Side-chain changes in an antibody Fv modelled against a bacterial DUF1858 domain-containing protein

Target sequence: MKLPITGDTLIEDVVRAYPKSVSVFLEFGIRAIVCGDVIWGTIKDEAERVGADLEKLLEALNKLTEERQIPTI

Starting Fv: VH: EVKLVESGEGLVKPGGSLKLSCAASGFTFSKSWMSWVRQTPEKRLDWVAYILLNDIIKYYADTVKGRFTISRDNARNTLYLQMSSLKSEDTAMYYCTRMDVSSDEWALDVWGTGTTVTVSS VL: DIVMTQSQKFMSTSVGDRVSVTCKASQNIRSYLAWYQQKSGQSPKVVIYSASNRFSGVPDRFTGSGSGTDFTLTISNVQSEDLAEYFCHQDYGPSWTFGGGTKLEIK

Backbone model:
Amino acid sequence: MKLPITGDTLIEDVVRAYPKSVSVFLEFGIRAIVCGDVIWGTIKDEAERVGADLEKLLEALNKLTEERQIPTI
Amino acid sequence: EVKLVESGEGLVKPGGSLKLSCAASGFTFSKSWMSWVRQTPEKRLDWVAYILLNDIIKYYADTVKGRFTISRDNARNTLYLQMSSLKSEDTAMYYCTRMDVSSDEWALDVWGTGTTVTVSS
Amino acid sequence: DIVMTQSQKFMSTSVGDRVSVTCKASQNIRSYLAWYQQKSGQSPKVVIYSASNRFSGVPDRFTGSGSGTDFTLTISNVQSEDLAEYFCHQDYGPSWTFGGGTKLEIK
């Protein structure tokens, strides 16, 4: 997945790469998982749909990319 | 047992103010979106406001924007509705409601018993 | 705001019948729709979420269908306890709205 996370990034790609992003999306009013499926669409489009602050959302999501990822064996 | 209990019912004159409270128990309050929904004497359901997981992001129906403030205290498991500049059309039964965002069953799945607000001269 | 229209305010039916309650959205709301049942003197309770999924504990005679703008709640084999008012609700956002309600009467 290309970094940084932007408004053109797909929500599915962010959720797959950074599972903690689901909680960040919820804090901004975006239900990234509905009925067990990750929603499709760009971060920008979904932020506009719910009236979320895109700049603050992207800031919070990009903080996740700074966290150390521990490989699963 | 999941439970929501509203309080603060009252009879007020037009232009008056009233604060409603909703006590939550039996679930993780900070992991739910919370909402106020009112039912008019004509039995119409009107969404009033909802608030996300903390006391920052809030949405209001156009009919109450600028007059009502939704708020939450996650430490006390309590939802609030501060109403001001009340009008006769605000007369309704006010329900506290929950959307549990920790599950996939996204709906207003718990409703309180309601509290009555009457605005009349 | 997204307007939710329930064109039938009242419906009469008999026990054992099949009844359908309709709801139309003023714009595409995908499947961000729920159905609520309200019995006299009670708070509403959810029966269908995400347009077509039964909420936990709801009898399988309740079926939701539709997506986009046209939604239907179907009750098969209607029982006397299904006497209630039924409301559709969109949570597509950013504002939420309810339909005007459909009161189901049992003959």

The site combines helical residues (Leu26 to Phe28, Glu46, Arg49, Val50) with loops that include Gly29, Arg31, Ile33 to Gly36 and Gly51. Antibody residues are marked VH or VL and numbered sequentially along each chain; unmarked residues are the target's. Every structure and binding outcome here is computed rather than measured. Each mutant is built on the running best, initially the starting Fv, and compared with it.

(1) The first mutant has methionine in place of VH Tyr59, which hydrogen-bonds from CDR-H2 to the Val50 backbone, and arginine in place of VL Tyr32, which rests against Arg31 and Arg49 from CDR-L1. It is predicted to bind much more weakly. No reliable complex emerges. Methionine lacks the hydroxyl and arginine brings positive charge near two others, so either change could be responsible.

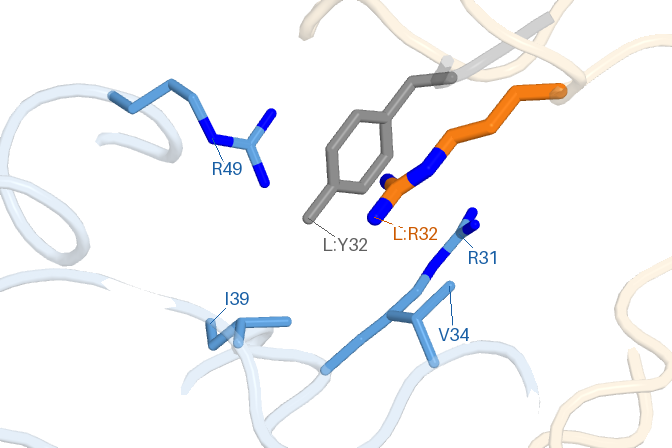
Arginine in place of VL Tyr32 near Arg31 and Arg49, with the old side chain gray, the new one orange and target residues blue. Only one of the repeated predictions is pictured each time, with dashes for its possible hydrogen bonds; some don't hold up in repeat predictions, and the text doesn't count them.

(2) Tryptophan goes in place of VL Arg30, which forms a salt bridge with Glu46 but lies near the like-charged Arg49, and isoleucine in place of VL Ser50, which grazes Val34 and Cys35 from CDR-L2. The pair comes out behind in the prediction. Its placement is uncertain, though losing the salt bridge may cost more than relieving the repulsion gains.

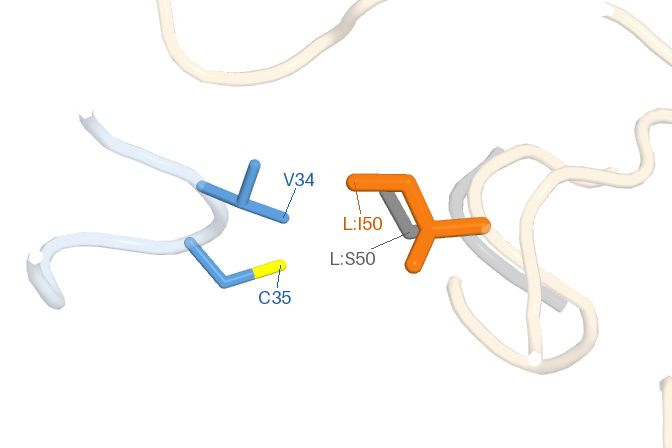
Isoleucine in place of VL Ser50, beside Val34 and Cys35.

(3) Proline in place of VH Tyr59, the partner of the Val50 backbone, accompanies phenylalanine in place of VL Tyr92, a CDR-L3 residue that lies against Arg49 and hydrogen-bonds to it through its own backbone. Predicted binding is far weaker. The model settles on no clear arrangement. Both positions lose a hydroxyl, and proline may also distort the VH strand.

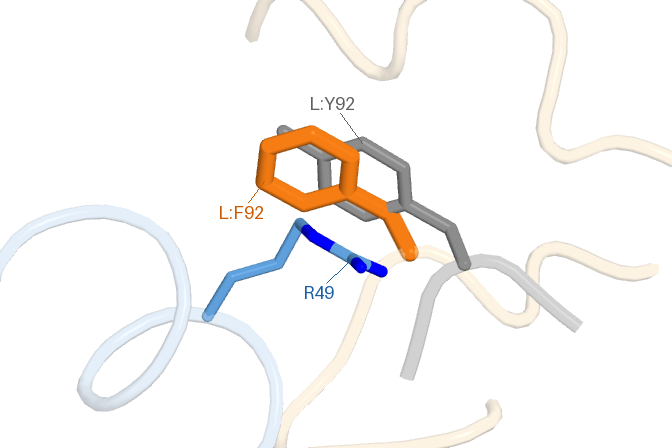
Phenylalanine in place of VL Tyr92, with Arg49.

(4) Alanine in place of VL Tyr92 alone removes the ring that lies against Arg49. This mutant falls far behind in the prediction and has no dependable orientation. Since alanine can still make a backbone hydrogen bond, the side chain itself appears to matter.

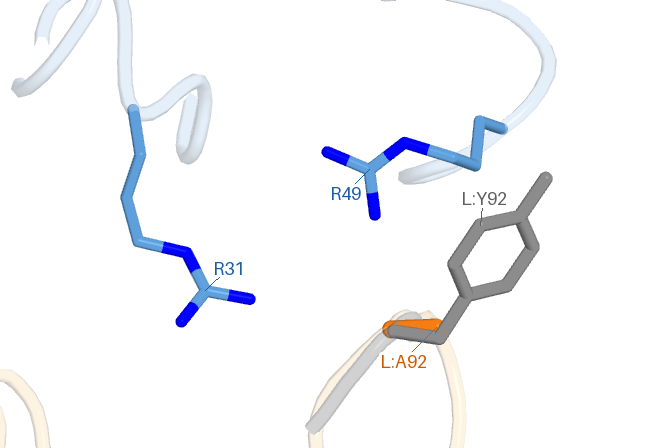
Alanine in place of VL Tyr92, near Arg31 and Arg49.

(5) This mutant carries glutamine in place of VH Trp106, which contacts Leu26 and Arg31 from CDR-H3, and tyrosine in place of VL Asp91, which holds Arg31 by a salt bridge and a backbone hydrogen bond. It is predicted to bind more weakly. The glutamine keeps only Arg31, the tyrosine finds no lasting partner, and VL Tyr32 loses Arg31. Poorer enclosure of that arginine, including the lost countercharge, is a likely cause.

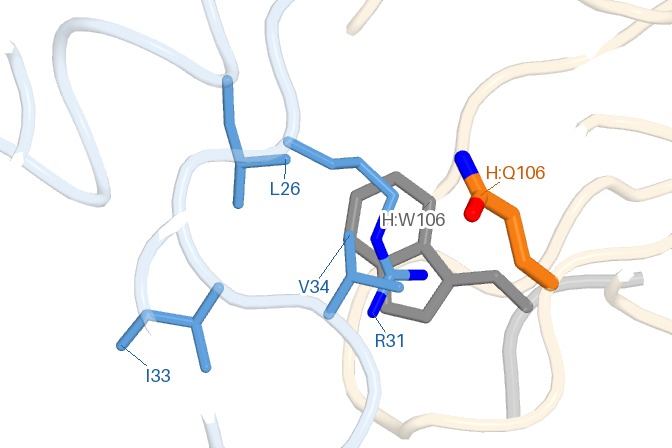
Glutamine in place of VH Trp106, with Leu26 and Arg31.

(6) Leucine in place of VL Tyr92 sets a branched aliphatic group where the ring meets Arg49. Much weaker binding is predicted, without a trustworthy complex. Taken with alanine, this suggests that hydrophobic bulk cannot stand in for tyrosine, whose flat ring suits an arginine neighbour.

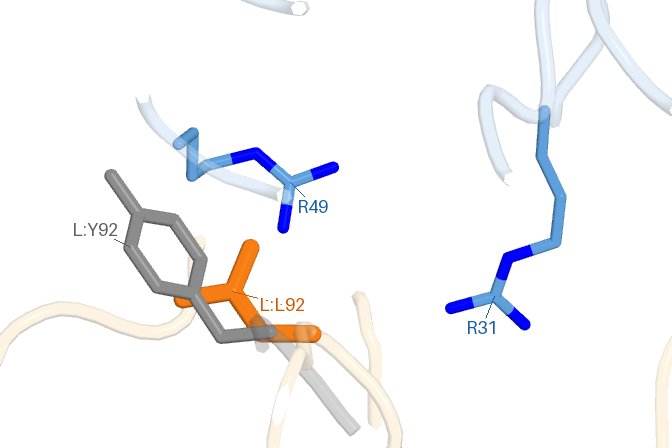
Leucine in place of VL Tyr92, near Arg31 and Arg49.

(7) Leucine in place of VL Tyr32, which touches Arg31 and Arg49, comes with glutamate in place of VL Gly93, which only brushes Arg49. The mutant comes out far behind in the prediction. It cannot be placed with confidence. The missing ring or the loss of glycine's flexibility in CDR-L3 could explain this.

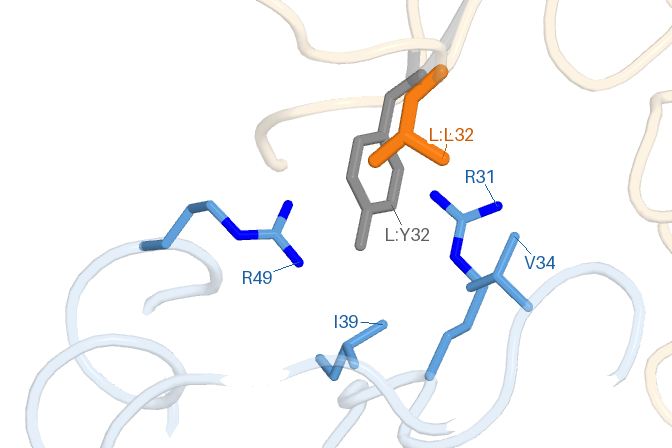
Leucine in place of VL Tyr32, near Arg31 and Arg49.

(8) The next change is serine in place of VH Val101, a CDR-H3 residue in contact with Leu26. It is predicted to bind more tightly and becomes the running best. Serine still touches Leu26, while VH Met99 now reaches Arg31 and VH Asp104 reaches Ile33 and Val34. A more polar residue here may let the loop settle closer to the target.

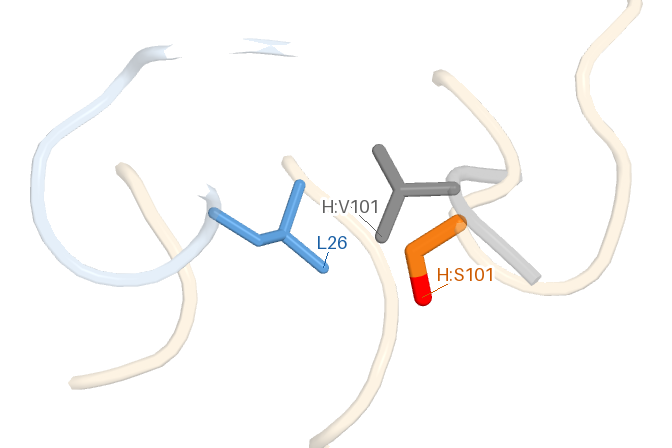
Serine in place of VH Val101, beside Leu26.

(9) Aspartate goes in place of VL Tyr32, which touches both arginines and now also hydrogen-bonds to Arg49, and phenylalanine in place of VL Tyr92, the other ring on Arg49. The prediction puts this mutant far behind. The aspartate forms a salt bridge with Arg31 but leaves Arg49, the phenylalanine keeps its predecessor's contacts, and VH Met99 loses Arg31. The new charge pair apparently cannot repay what the tyrosines supplied.

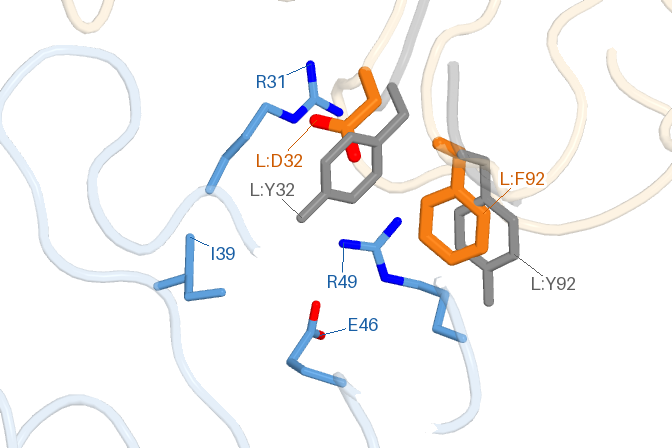
Aspartate in place of VL Tyr32 and phenylalanine in place of VL Tyr92, with Arg31 and Arg49.

(10) Glutamate is tried in place of VH Trp106, which in the running best covers Leu26, Arg31 and Val34 and hydrogen-bonds to the Ile33 backbone. The mutant is predicted to bind far more weakly. No convincing complex forms. Although Arg31 is close, a carboxylate probably sits poorly among the nonpolar neighbours.

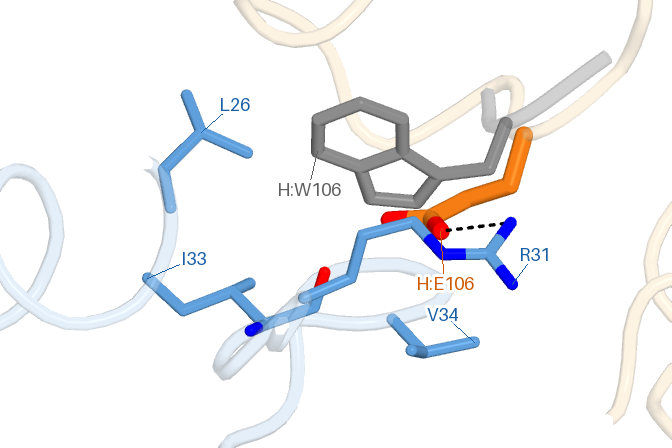
Glutamate in place of VH Trp106, with Leu26, Arg31, Ile33 and Val34.

(11) Threonine in place of VH Ser101, on Leu26, is combined with proline in place of VH Trp106, which spans Leu26, Arg31, Ile33 and Val34. The pair comes out ahead in the prediction and is carried forward. Threonine retains Leu26 and proline retains Arg31 and Val34, while the backbones of VH Asp100 and VH Ser103 gain hydrogen bonds to Arg31. VL Tyr32 loses its contact with Arg31, VL Asp91 its hydrogen bond to it, and VH Asp104 a bond to the Cys35 backbone. Proline may shape CDR-H3 around the arginine, although neither change is tested alone.

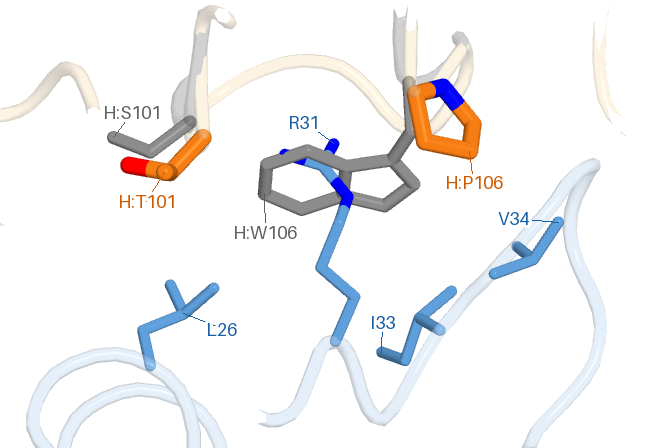
Proline in place of VH Trp106 and threonine in place of VH Ser101, with Leu26, Arg31 and Val34.

(12) Isoleucine stands in place of VH Leu52, which lies on Phe28 and Gly29 from CDR-H2, and serine in place of VH Pro106, which meets Arg31 and Val34. Binding is expected to be much weaker. The complex is poorly defined, perhaps because isoleucine branches too near the backbone or because serine loosens CDR-H3.

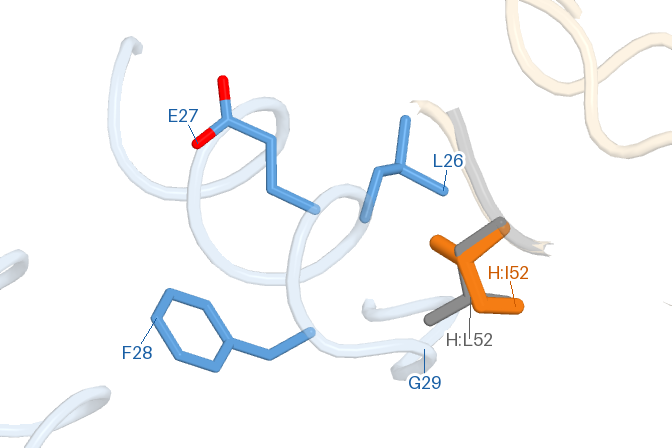
Isoleucine in place of VH Leu52, near Phe28 and Gly29.

(13) Here isoleucine in place of VH Tyr59, now bonded to the backbones of Val50 and Gly51, joins glycine in place of VH Pro106, on Arg31 and Val34. This mutant comes out far behind in the prediction. Isoleucine makes no stable contact and glycine scarcely reaches Arg31. VH Asp100 and VH Ser103 lose their bonds to Arg31, and framework VL Tyr49 leaves Cys35, although VL Asp91 regains its salt bridge and hydrogen bond. The pattern fits a slackened CDR-H3, but the missing tyrosine may contribute too.

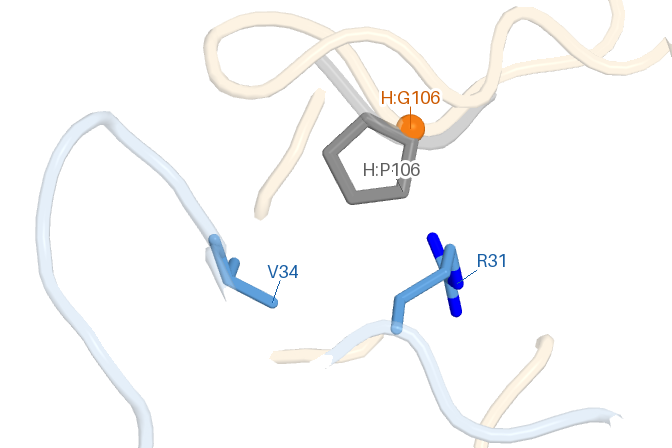
Glycine in place of VH Pro106, with Arg31 and Val34.

(14) Glutamate in place of VH Met99, which leans on Arg31, is paired with phenylalanine in place of VL Ser50, which just reaches Val34. The mutant is predicted to bind more tightly and becomes the running best. Glutamate keeps the Arg31 contact and adds a salt bridge, while phenylalanine presses against Val34. VH Tyr59 trades its Val50 bond for packing against Gly51, and VH Leu53 leaves Leu26. Charge pairing and added nonpolar contact could each account for the gain.

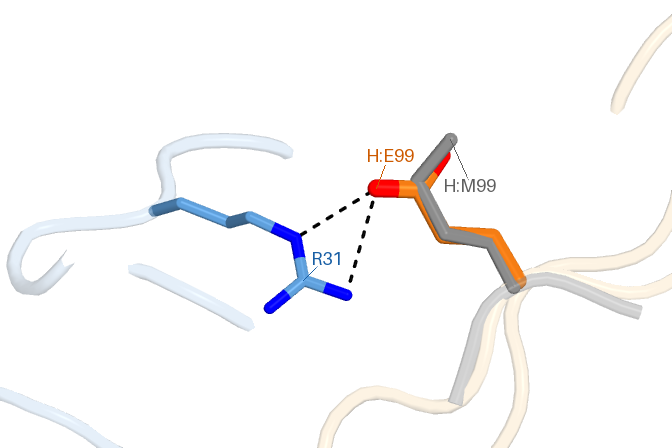
Glutamate in place of VH Met99, beside Arg31.

(15) Histidine goes in place of VH Leu52, on Phe28 and Gly29, and alanine in place of VH Asp104, which lies against Cys35 and hydrogen-bonds to the backbones of Cys35 and Gly36. Far weaker binding is predicted. Histidine keeps only Gly29, alanine hardly touches Cys35, and VH Pro106 loses Val34. VH Tyr59 recovers its Val50 bond, which seemingly cannot offset the losses at Phe28 and along the Cys35 loop.

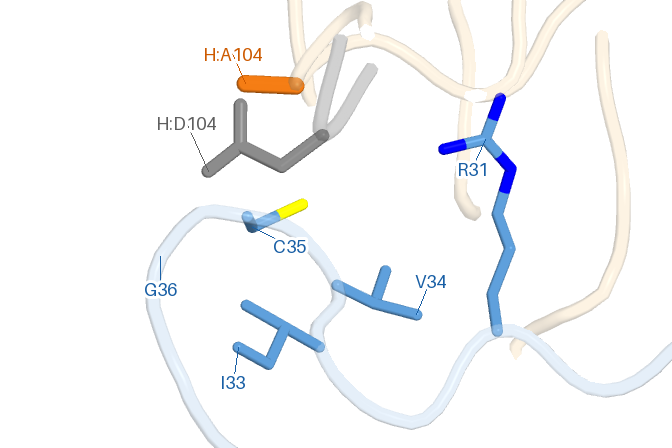
Alanine in place of VH Asp104, with Val34, Cys35 and Gly36.

The best design overall is mutant 14, with VH Glu99, VH Thr101, VH Pro106 and VL Phe50. Its interface is modelled with confidence, and it is predicted to bind far more tightly than the starting Fv.

Final Fv: VH: EVKLVESGEGLVKPGGSLKLSCAASGFTFSKSWMSWVRQTPEKRLDWVAYILLNDIIKYYADTVKGRFTISRDNARNTLYLQMSSLKSEDTAMYYCTREDTSSDEPALDVWGTGTTVTVSS VL: DIVMTQSQKFMSTSVGDRVSVTCKASQNIRSYLAWYQQKSGQSPKVVIYFASNRFSGVPDRFTGSGSGTDFTLTISNVQSEDLAEYFCHQDYGPSWTFGGGTKLEIK

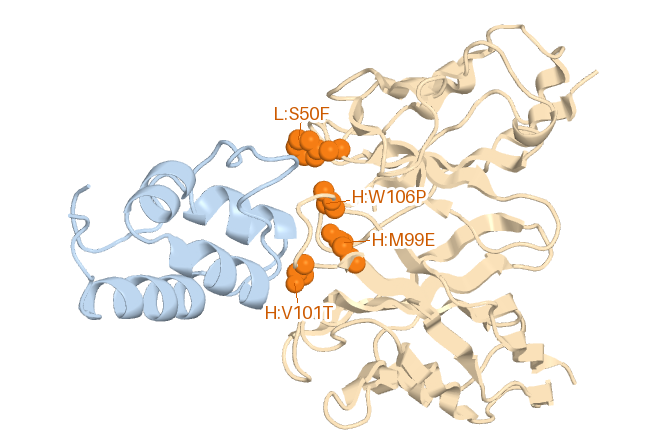
The final complex, with the target pale blue, the Fv pale orange and side chains that differ from the start as orange spheres.

The predictions favor a binder organised around two target arginines. Arg31 is best served by a carboxylate at VH 99, backbone bonds from VH Asp100 and VH Ser103, and packing from VH Trp33 and a proline at VH 106. Arg49 favors tyrosines at VL 32 and VL 92. Around these, the favored design offers Leu26 a small hydroxyl-bearing residue at VH 101, Val34 an aromatic ring at VL 50, and Phe28 a leucine at VH 52. It also retains VH Asp104 for the Cys35 and Gly36 backbone, VH Tyr59 for the Gly51 backbone, and VL Arg30 for Glu46.

The clearest things to avoid, by these predictions, are alanine or leucine at VL 92 and glutamate at VH 106. Glutamine, serine or glycine at VH 106 and replacements of VL Tyr32, VH Tyr59 or VH Leu52 also look unfavorable, though that evidence comes only from paired changes.